The target was an NlpC/P60 family protein from Elioraea sp.

Target sequence: MREATMREAPVTALRHPPPWCGEYVGIPFAERGRTREGCDCWGLVRLVLAERWRVRVPSCDLIYRDTEDVEAIATTFATAAARGWRRVSGPYWREGDVALFRVAGRPVHVGLIVGWPWMLHVERGIDAACDRIDGLRWARRLDSVWRHPELIP

Starting binder sequence: GVEEAIEILIELVELFEEGKISPNSPEFRRALKELAKIQGEDDEDGDEDAFEILYSLFYLVAKGNNNPEEIIRLLRRLFNLYIKKQYKKQQKQ

Predicted structure:
Amino acid sequence: MREATMREAPVTALRHPPPWCGEYVGIPFAERGRTREGCDCWGLVRLVLAERWRVRVPSCDLIYRDTEDVEAIATTFATAAARGWRRVSGPYWREGDVALFRVAGRPVHVGLIVGWPWMLHVERGIDAACDRIDGLRWARRLDSVWRHPELIP
Amino acid sequence: GVEEAIEILIELVELFEEGKISPNSPEFRRALKELAKIQGEDDEDGDEDAFEILYSLFYLVAKGNNNPEEIIRLLRRLFNLYIKKQYKKQQKQ
């Protein structure tokens, strides 16, 4: 085997979410929230990336009044490639990757992959939770998965 | 204990999502009784939410005609309460 360019092994699915996820479970949903007192979907991802991986995601200058601003969210991920985020295909999705989901056909929800197939996410009406990306609610809504440049080997 | 409850909840959600278990099945009733036993073995802060969810699940089973989506939602909420509980127990060591 002389193929030295392949650095990543396919990710083995976890039976359980990592126990550290329990630190974040229960953070309430809050529009534009970015702290443990309340987060929206993007705010939770940014909080955890900063605390667990020391990755400081530049603030999306997408000013949205609530999570229904689909153009702002779509614009955020359209500029992610210009900022060096790498789109990642399965089965290489690993902890620290960000999953983008379609809701009503629009890519407006994000979750943080904490170890395939588990994500940590928050949505209106429920507190932050571990959920399966490959589960009934989310598998068919998965739009794309992105890796921050500081997490690229 | 808490780890057993997490395993039960993962399996139940999988079975309901795949359509392999009915809310009326003896298997689901047995699983709920085991979860109730595990919940009752330890007195921990925040347990009222877990008891309330279990009560709701038993109520839905007693009605005999329930929406699997509602059951899945309640099971996932209980699962996440146990994930948080597991984390808190590890912090006490």
């Amino acid at each position: 085997m002389r193929e030295a360019t392949m650095r990543e092994a396919p990710v083995t699915a976890l039976r359980h979410p990592p126990p550290w996820c329990g630190e974040y479970v229960g953070i309430p949903f809050a529009e534009r929230g970015r702290t443990r007192e309340g987060c929206d979907c993007w705010g939770l991802v940014r909080l955890v990336l900063a605390e667990r991986w020391r990755v400081r995601v530049p603030s999306c200058d997408l000013i949205y009044r609530d999570t229904e601003d689909v153009e702002a969210i779509a614009t955020t991920f359209a500029t992610a490639a210009a900022r060096g985020w790498r789109r990642v295909s399965g089965p290489y999705w690993r902890e620290g990757d960000v999953a983008l989901f379609r809701v009503a056909g629009r890519p407006v929800h994000v979750g943080l992959i904490v170890g395939w197939p588990w994500m940590l996410h928050v949505e209106r009406g429920i507190d932050a939770a571990c959920d399966r990306i490959d589960g009934l609610r989310w598998a068919r809504r998965l739009d794309s998965v992105w890796r921050h440049p500081e997490l690229i080997p | 204990g808490v780890e057993e409850a997490i395993e039960i909840l993962i399996e139940l959600v999988e079975l309901f999502e795949e359509g392999k278990i009915s809310p009326n099945s003896p298997e689901f009733r047995r699983a709920l009784k085991e979860l109730a036993k595990i919940q009752g073995e330890d007195d921990e802060d925040g347990d009222e939410d877990a008891f309330e969810i279990l009560y709701s699940l038993f109520y839905l089973v007693a009605k005999g005609n329930n929406n699997p989506e509602e059951i899945i939602r309640l099971l996932r909420r209980l699962f996440n309460l146990y994930i948080k509980k597991q984390y808190k127990k590890q912090q006490k060591q």

All structures and effects on binding described here were computed, and none was tested experimentally.

## Step 1

We begin with F79G, N80E and Y87K in the binder's fourth helix. F79 had rested on the target's P17 and W118, N80 had met A129 and hydrogen-bonded to the C130 backbone, and Y87 had covered W20, G22 and E23.

Per the model, these substitutions probably impaired recognition severely. No reliable complex emerged, perhaps because two aromatic contacts and a hydrogen-bonding amide went at once. The starting design remained the parent sequence.

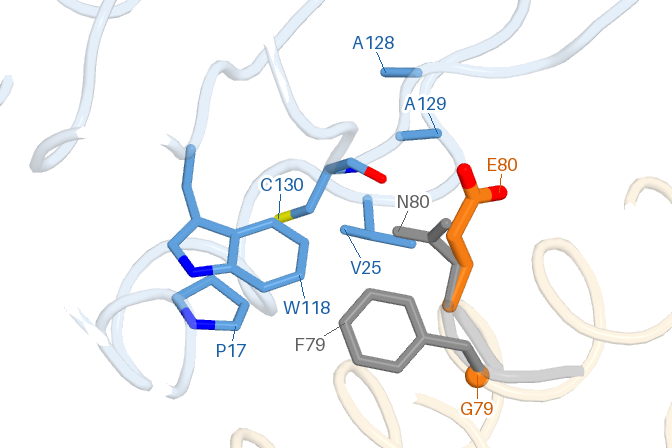
N80E and F79G, overlaid on the earlier pose, are shown near target P17, W118 and C130, with old side chains gray, new ones orange and target residues blue. Throughout, dashed lines are the polar contacts of just the one model drawn; a bond that most other predictions lack is treated as absent in the text.

## Step 2

Next came E7S, F79M, I83L and Q90R. In the first helix, E7 had formed a salt bridge with target R15 and a hydrogen bond with H16. F79 had touched target P17 and W118, I83 had touched P17, and Q90 had grazed P19.

Following these substitutions, the binder was predicted to bind more tightly, and this became the parent sequence. S7 kept the bond to target H16, M79 stayed on W118, L83 reached both P17 and C130, and R90 settled against P19. Better nonpolar fit may have outweighed the lost salt bridge, though no single change can be credited.

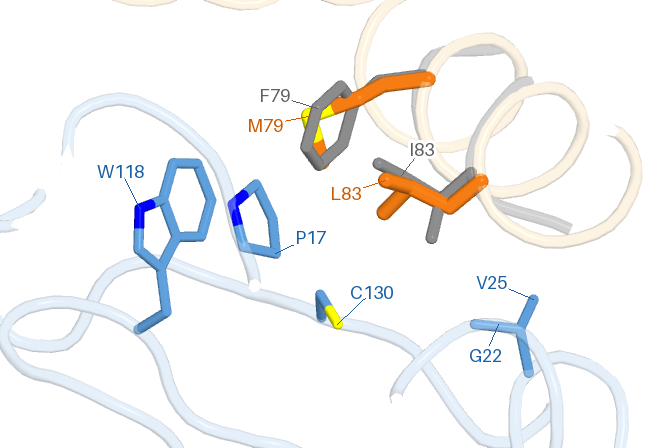
I83L and F79M are shown with target P17, W118 and C130.

## Step 3

This step combined S7N, E14F, N80D and R90E. S7 had hydrogen-bonded to target H16, E14 had paired with R15 and R132, N80 had sat against V25, A129 and C130, and R90 had touched P19.

As a result, predicted affinity decreased sharply, and the binder could not be placed reliably. Aspartate resembles asparagine in shape but cannot donate a side-chain hydrogen bond, which may have mattered beside the target's backbone.

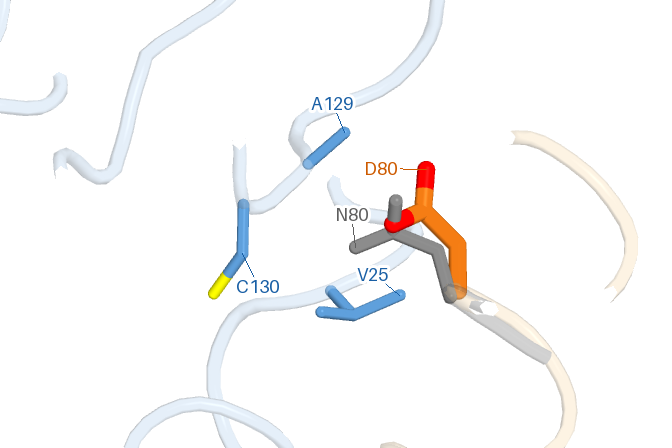
N80D is overlaid on the earlier pose beside target V25, A129 and C130.

## Step 4

Here the substitutions were S7L, E17Q and N80M. S7 had bonded to target H16, while E17 and N80 had bonded to the backbones of L136 and C130, respectively.

With these changes, the binder's modeled hold loosened greatly, leaving no dependable complex. Leucine and methionine lack the polar groups of the residues they replaced, a plausible cost.

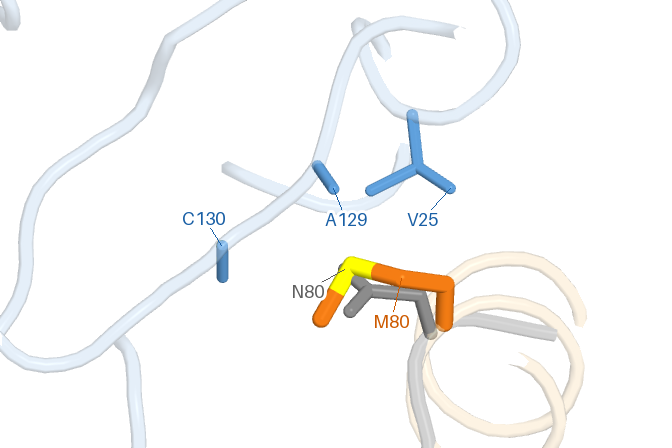
N80M is overlaid on the earlier pose near target V25, A129 and C130.

## Step 5

I10M, E14Y and E17I all lay in the first helix. I10 had nestled against target R15, H16 and W118, E14 had paired with R15 and R132, and E17 had met G135 and L136.

What happened to predicted binding was that it went far down, with no trustworthy placement. Removing two acids opposite an arginine-rich surface may have contributed, and isoleucine could not supply the hydrogen bond to target L136.

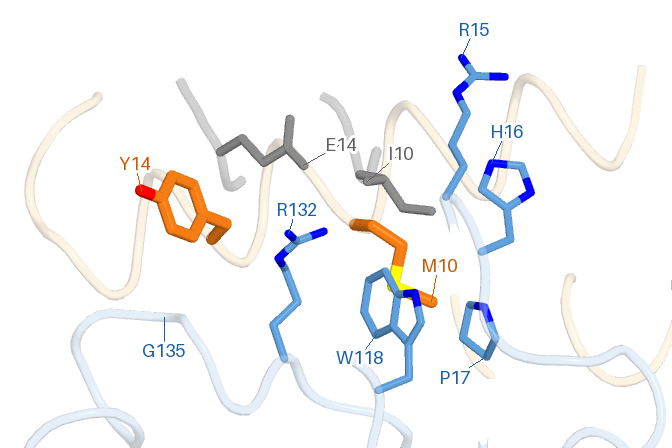
I10M and E14Y are shown with target R15, H16, W118 and R132.

## Step 6

Now consider E14K, K84F and Q86L. E14 had formed salt bridges with target R15 and R132, K84 had leaned on V25, and Q86 had touched P19.

Through these substitutions, computed affinity fell steeply, and the binding geometry became uncertain. A lysine facing two arginines suggests repulsion, although the other changes could share the blame.

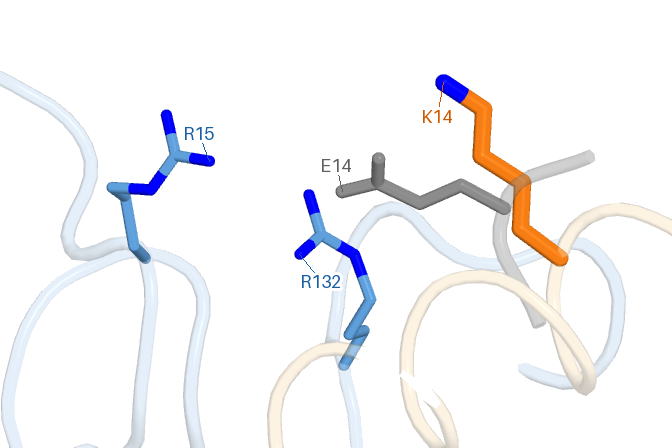
E14K is shown with target R15 and R132.

## Step 7

The next set was I10L, L83V and K84V. I10 had contacted target R15, H16 and W118, L83 had contacted P17 and C130, and K84 had contacted V25.

Per the model, these substitutions probably left recognition intact, and the parent sequence was retained. L10 still met target H16 and W118, V83 met P17 and C21, and V84 stayed on V25. These particular aliphatic side chains apparently filled much the same roles. Notice that the binder's E14 lost its salt bridges without an evident net penalty.

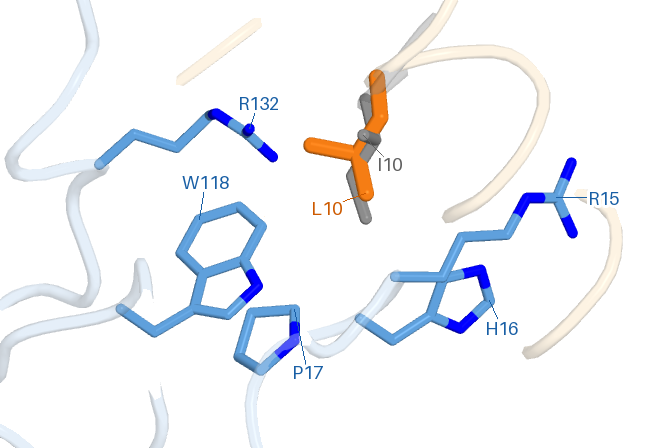
I10L is shown with target R15, H16 and W118.

## Step 8

This step brought I10W, E14R, R76M and Q86K. I10 had lain against target R15, H16 and W118, E14 had paired with R15 and R132, R76 had paired with D131, and Q86 had touched P19.

Following these changes, the binder was expected to bind far less tightly, and no credible complex appeared. Tryptophan may have crowded its site, while R14 may have repelled the target's arginines.

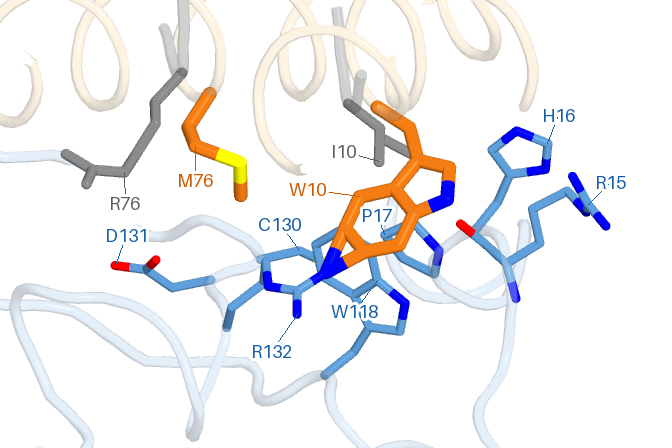
I10W and R76M are shown with target R15, H16, W118 and D131.

## Step 9

Then came E11W, M79I and Y87N. E11 had only brushed target R15, M79 had rested on W118, and Y87 had spread across W20, G22 and E23.

As a result, modeled affinity decreased greatly, and the binder's position was unresolved. Asparagine offers much less surface than tyrosine, and branched isoleucine may have fitted target W118 less well than flexible methionine.

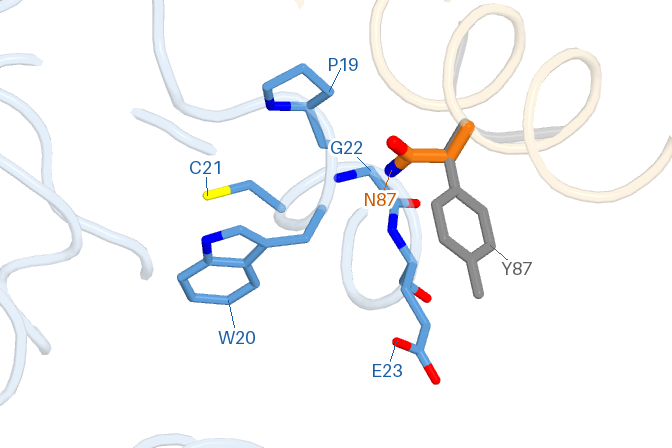
Y87N is overlaid on the earlier pose near target W20, G22 and E23.

## Step 10

Here we have I6Y, E17K, N80F and L83W. I6 had touched target H16, E17 and N80 had bonded to the backbones of L136 and C130, and L83 had met P17 and C130.

With these substitutions, the predicted hold loosened drastically, and no convincing arrangement was found. Three added aromatic side chains may have been too bulky, and K17 brought positive charge toward the target's arginines.

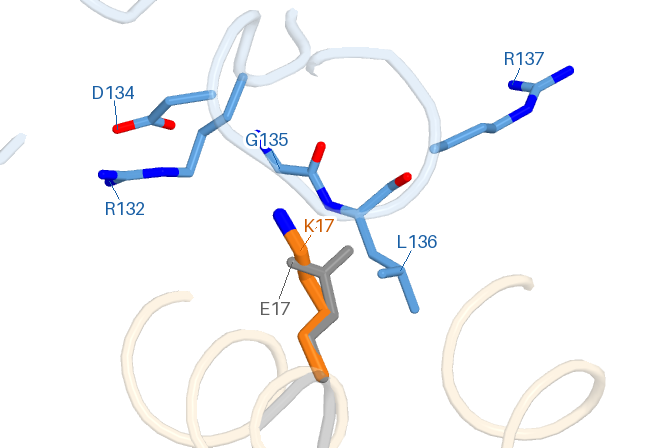
E17K is overlaid on the earlier pose near target R132, G135, L136 and R137.

## Step 11

This variant carried I10W, E17L, N80I and Q86I. I10 had adjoined target R15, H16 and W118, E17 and N80 had hydrogen-bonded to the target's backbone, and Q86 had met P19.

What happened to computed binding was a steep drop, again without a reliable complex. The nonpolar side chains at binder positions 17 and 80 could not make those bonds, which extra hydrophobic surface apparently did not offset.

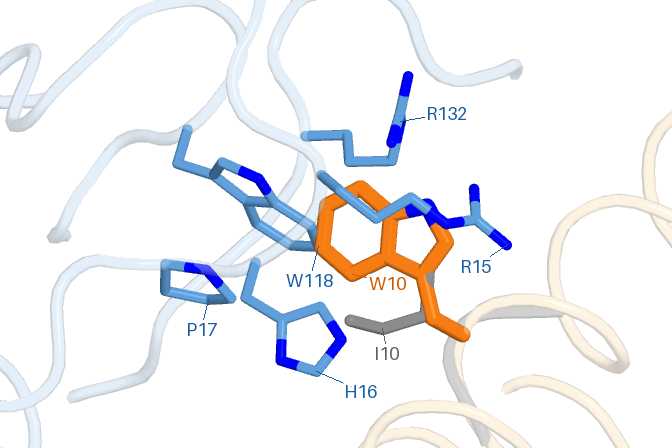
I10W is overlaid on the earlier pose near target R15, H16 and W118.

## Step 12

Next were I10V, M79V and N80W. Both I10 and M79 had contacted target W118, while N80 had fitted against V25, A129 and C130.

Through these substitutions, predicted affinity fell a long way, and the model could not settle on a placement. The shorter valines may have left gaps around target W118, while tryptophan may have overfilled the site beside C130.

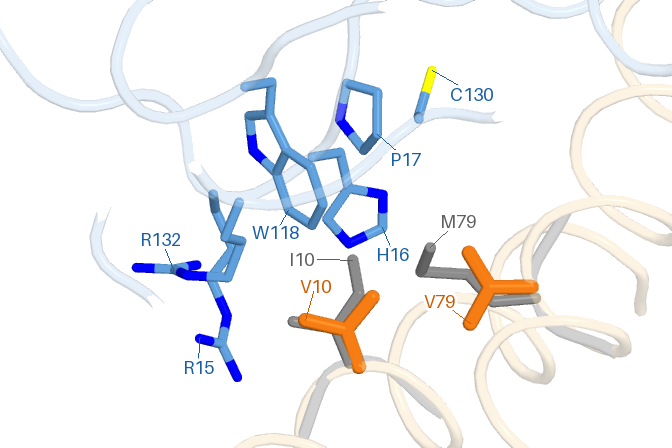
I10V and M79V are overlaid on the earlier pose near target H16, P17 and W118.

## Step 13

This step introduced E11D, E17N and R76T. E11 had grazed target R15, E17 had touched G135 and bonded to the L136 backbone, and R76 had formed a salt bridge with D131.

Per the model, these substitutions probably enhanced recognition, and the variant became the parent sequence. D11 formed a salt bridge with target R15, N17 preserved the bond to L136, and T76 only skimmed C130 and D131. Elsewhere, the binder's S7 switched its hydrogen bonding from target H16 to R15 and I72 reached L136, while I10 left W118 and E14 released R15. The gain may reflect this reorganization around target R15 and L136, but the changes were not tried separately.

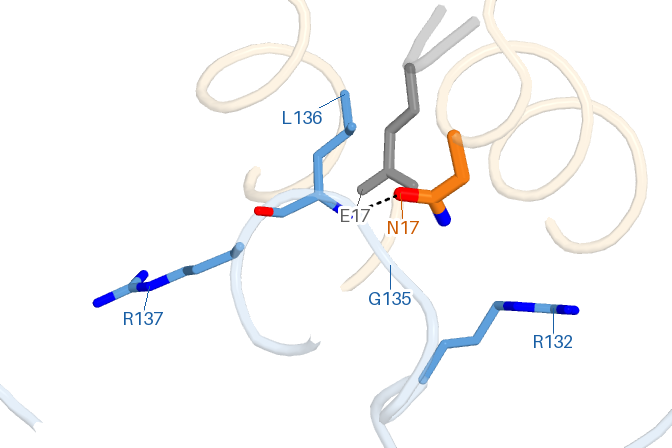
E17N is shown with target G135 and L136.

## Step 14

Now take I10N, E14Q, F16K and N80Y. I10 had touched target R15 and H16, E14 had no steady partner, F16 had brushed L136, and N80 had bonded to the C130 backbone.

Following these changes, the binder was predicted to bind much less tightly, with no dependable complex. Losing nonpolar surface at binder position 10 and adding bulk at 80 were both plausible causes.

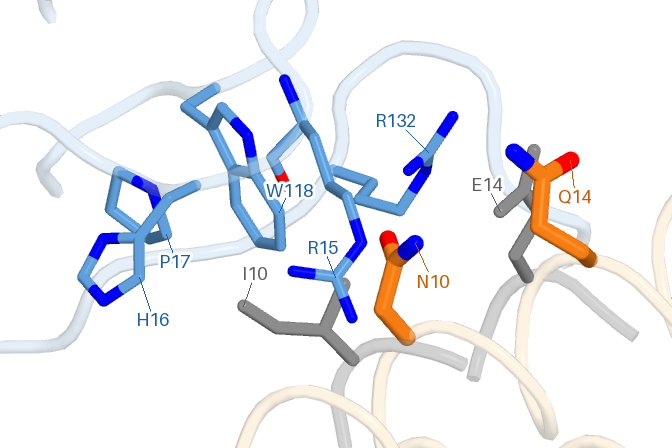
I10N and E14Q are overlaid on the earlier pose near target R15, H16 and R132.

## Step 15

The substitutions here were V13D, E69S, R73Q and K84T. V13 and R73 had lightly touched target R132 and R137, respectively, while E69 had rested on L136 and K84 on V25.

As a result, computed affinity decreased sharply. Yet D13 gained a salt bridge with target R132, Q73 met R137, and E14 regained R15. S69 had left target L136, and T84 only skimmed G22 and V25. Those losses may have counted, but the contacts did not explain so large a decline.

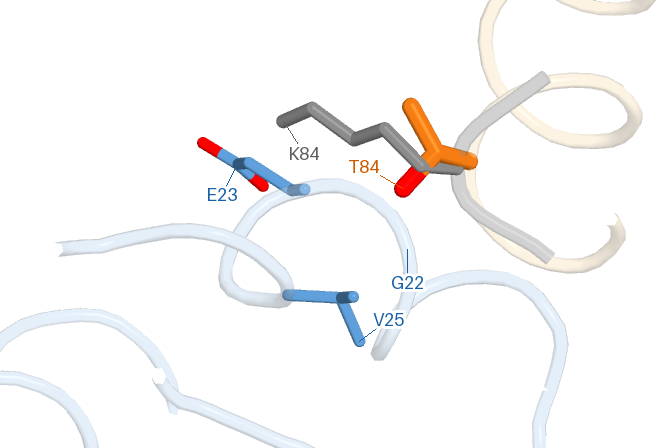
K84T is shown with target G22, E23 and V25.

## Step 16

This variant combined M79F, L83I, K84I and Y87S. M79 had contacted target W118, L83 had met P17 and C130, K84 had touched V25, and Y87 had covered G22 and E23.

With these substitutions, the modeled hold loosened greatly. F79 reached target P17 and W118, I83 and I84 both met V25, and S87 touched only G22. The binder's N80 also lost its close fit against target C130. Since F79 and I83 had been present at the start, the smaller residue at 87 was a reasonable suspect, though it was not isolated.

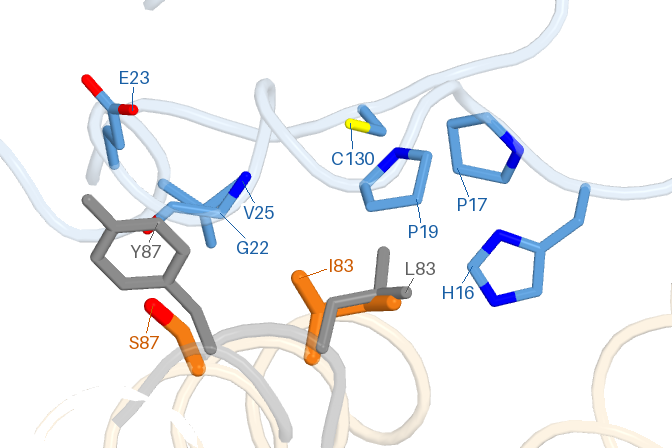
L83I and Y87S are shown with target P17, G22, E23, V25 and C130.

## Step 17

Then came N17Q, N80Q and Y87F. N17 and N80 had bonded to the backbones of target L136 and C130, and Y87 had lain over G22 and E23.

What happened to predicted binding was that it went far down, and no reliable complex formed. Even these conservative changes may have upset the geometry, since each amide moved one carbon outward and the aromatic ring lost its hydroxyl.

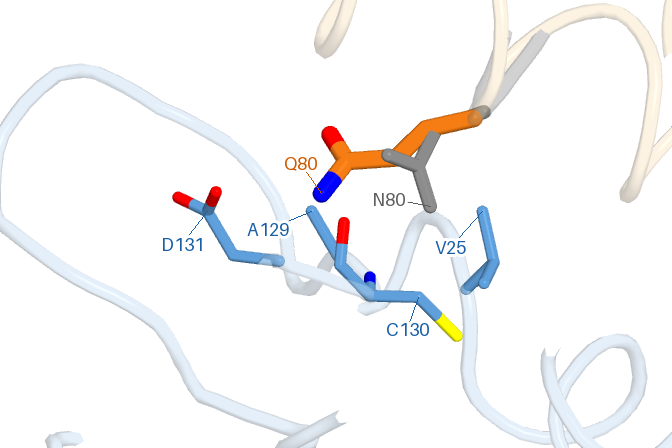
N80Q is overlaid on the earlier pose near target V25, A129 and C130.

## What the predictions favored

The best design came from step 13 and was predicted to bind better than the start, with a confidently modeled interface. It carried E7S, F79M, I83L and Q90R from step 2, plus E11D, E17N and R76T.

Final binder sequence: GVEEAISILIDLVELFNEGKISPNSPEFRRALKELAKIQGEDDEDGDEDAFEILYSLFYLVAKGNNNPEEIIRLLTRLMNLYLKKQYKKRQKQ

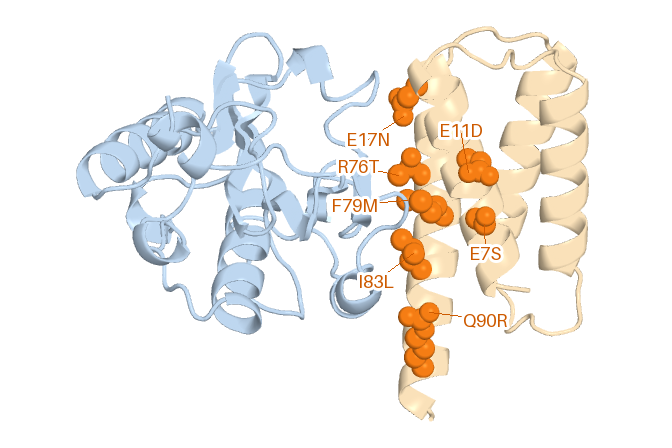
The final complex is shown with the target pale blue, the binder pale orange and side chains that differ from the start as orange spheres.

On the binder's first helix, the predictions favored a small polar S7 and an acidic D11 facing target R15, aliphatic side chains at 6 and 10 against H16, and N17 hydrogen-bonding to the L136 backbone.

On the fourth helix, they favored P68, E69 and I72 around target L136, flexible M79 on W118, L83 against P17 and C130, and lysine or valine at 84 beside V25. N80, bonded to the target's C130 backbone, and Y87, over G22 and E23, looked most worth keeping. Every variant replacing either fared far worse, although always alongside other substitutions.

The predictions argued against bulky aromatics at binder positions 10 and 80, positive charge at 14 or 17, and nonpolar replacements for the residues that bonded to the target's backbone. Individual salt bridges seemed negotiable, so the favored binder combined snug nonpolar contacts with short, well-placed polar side chains.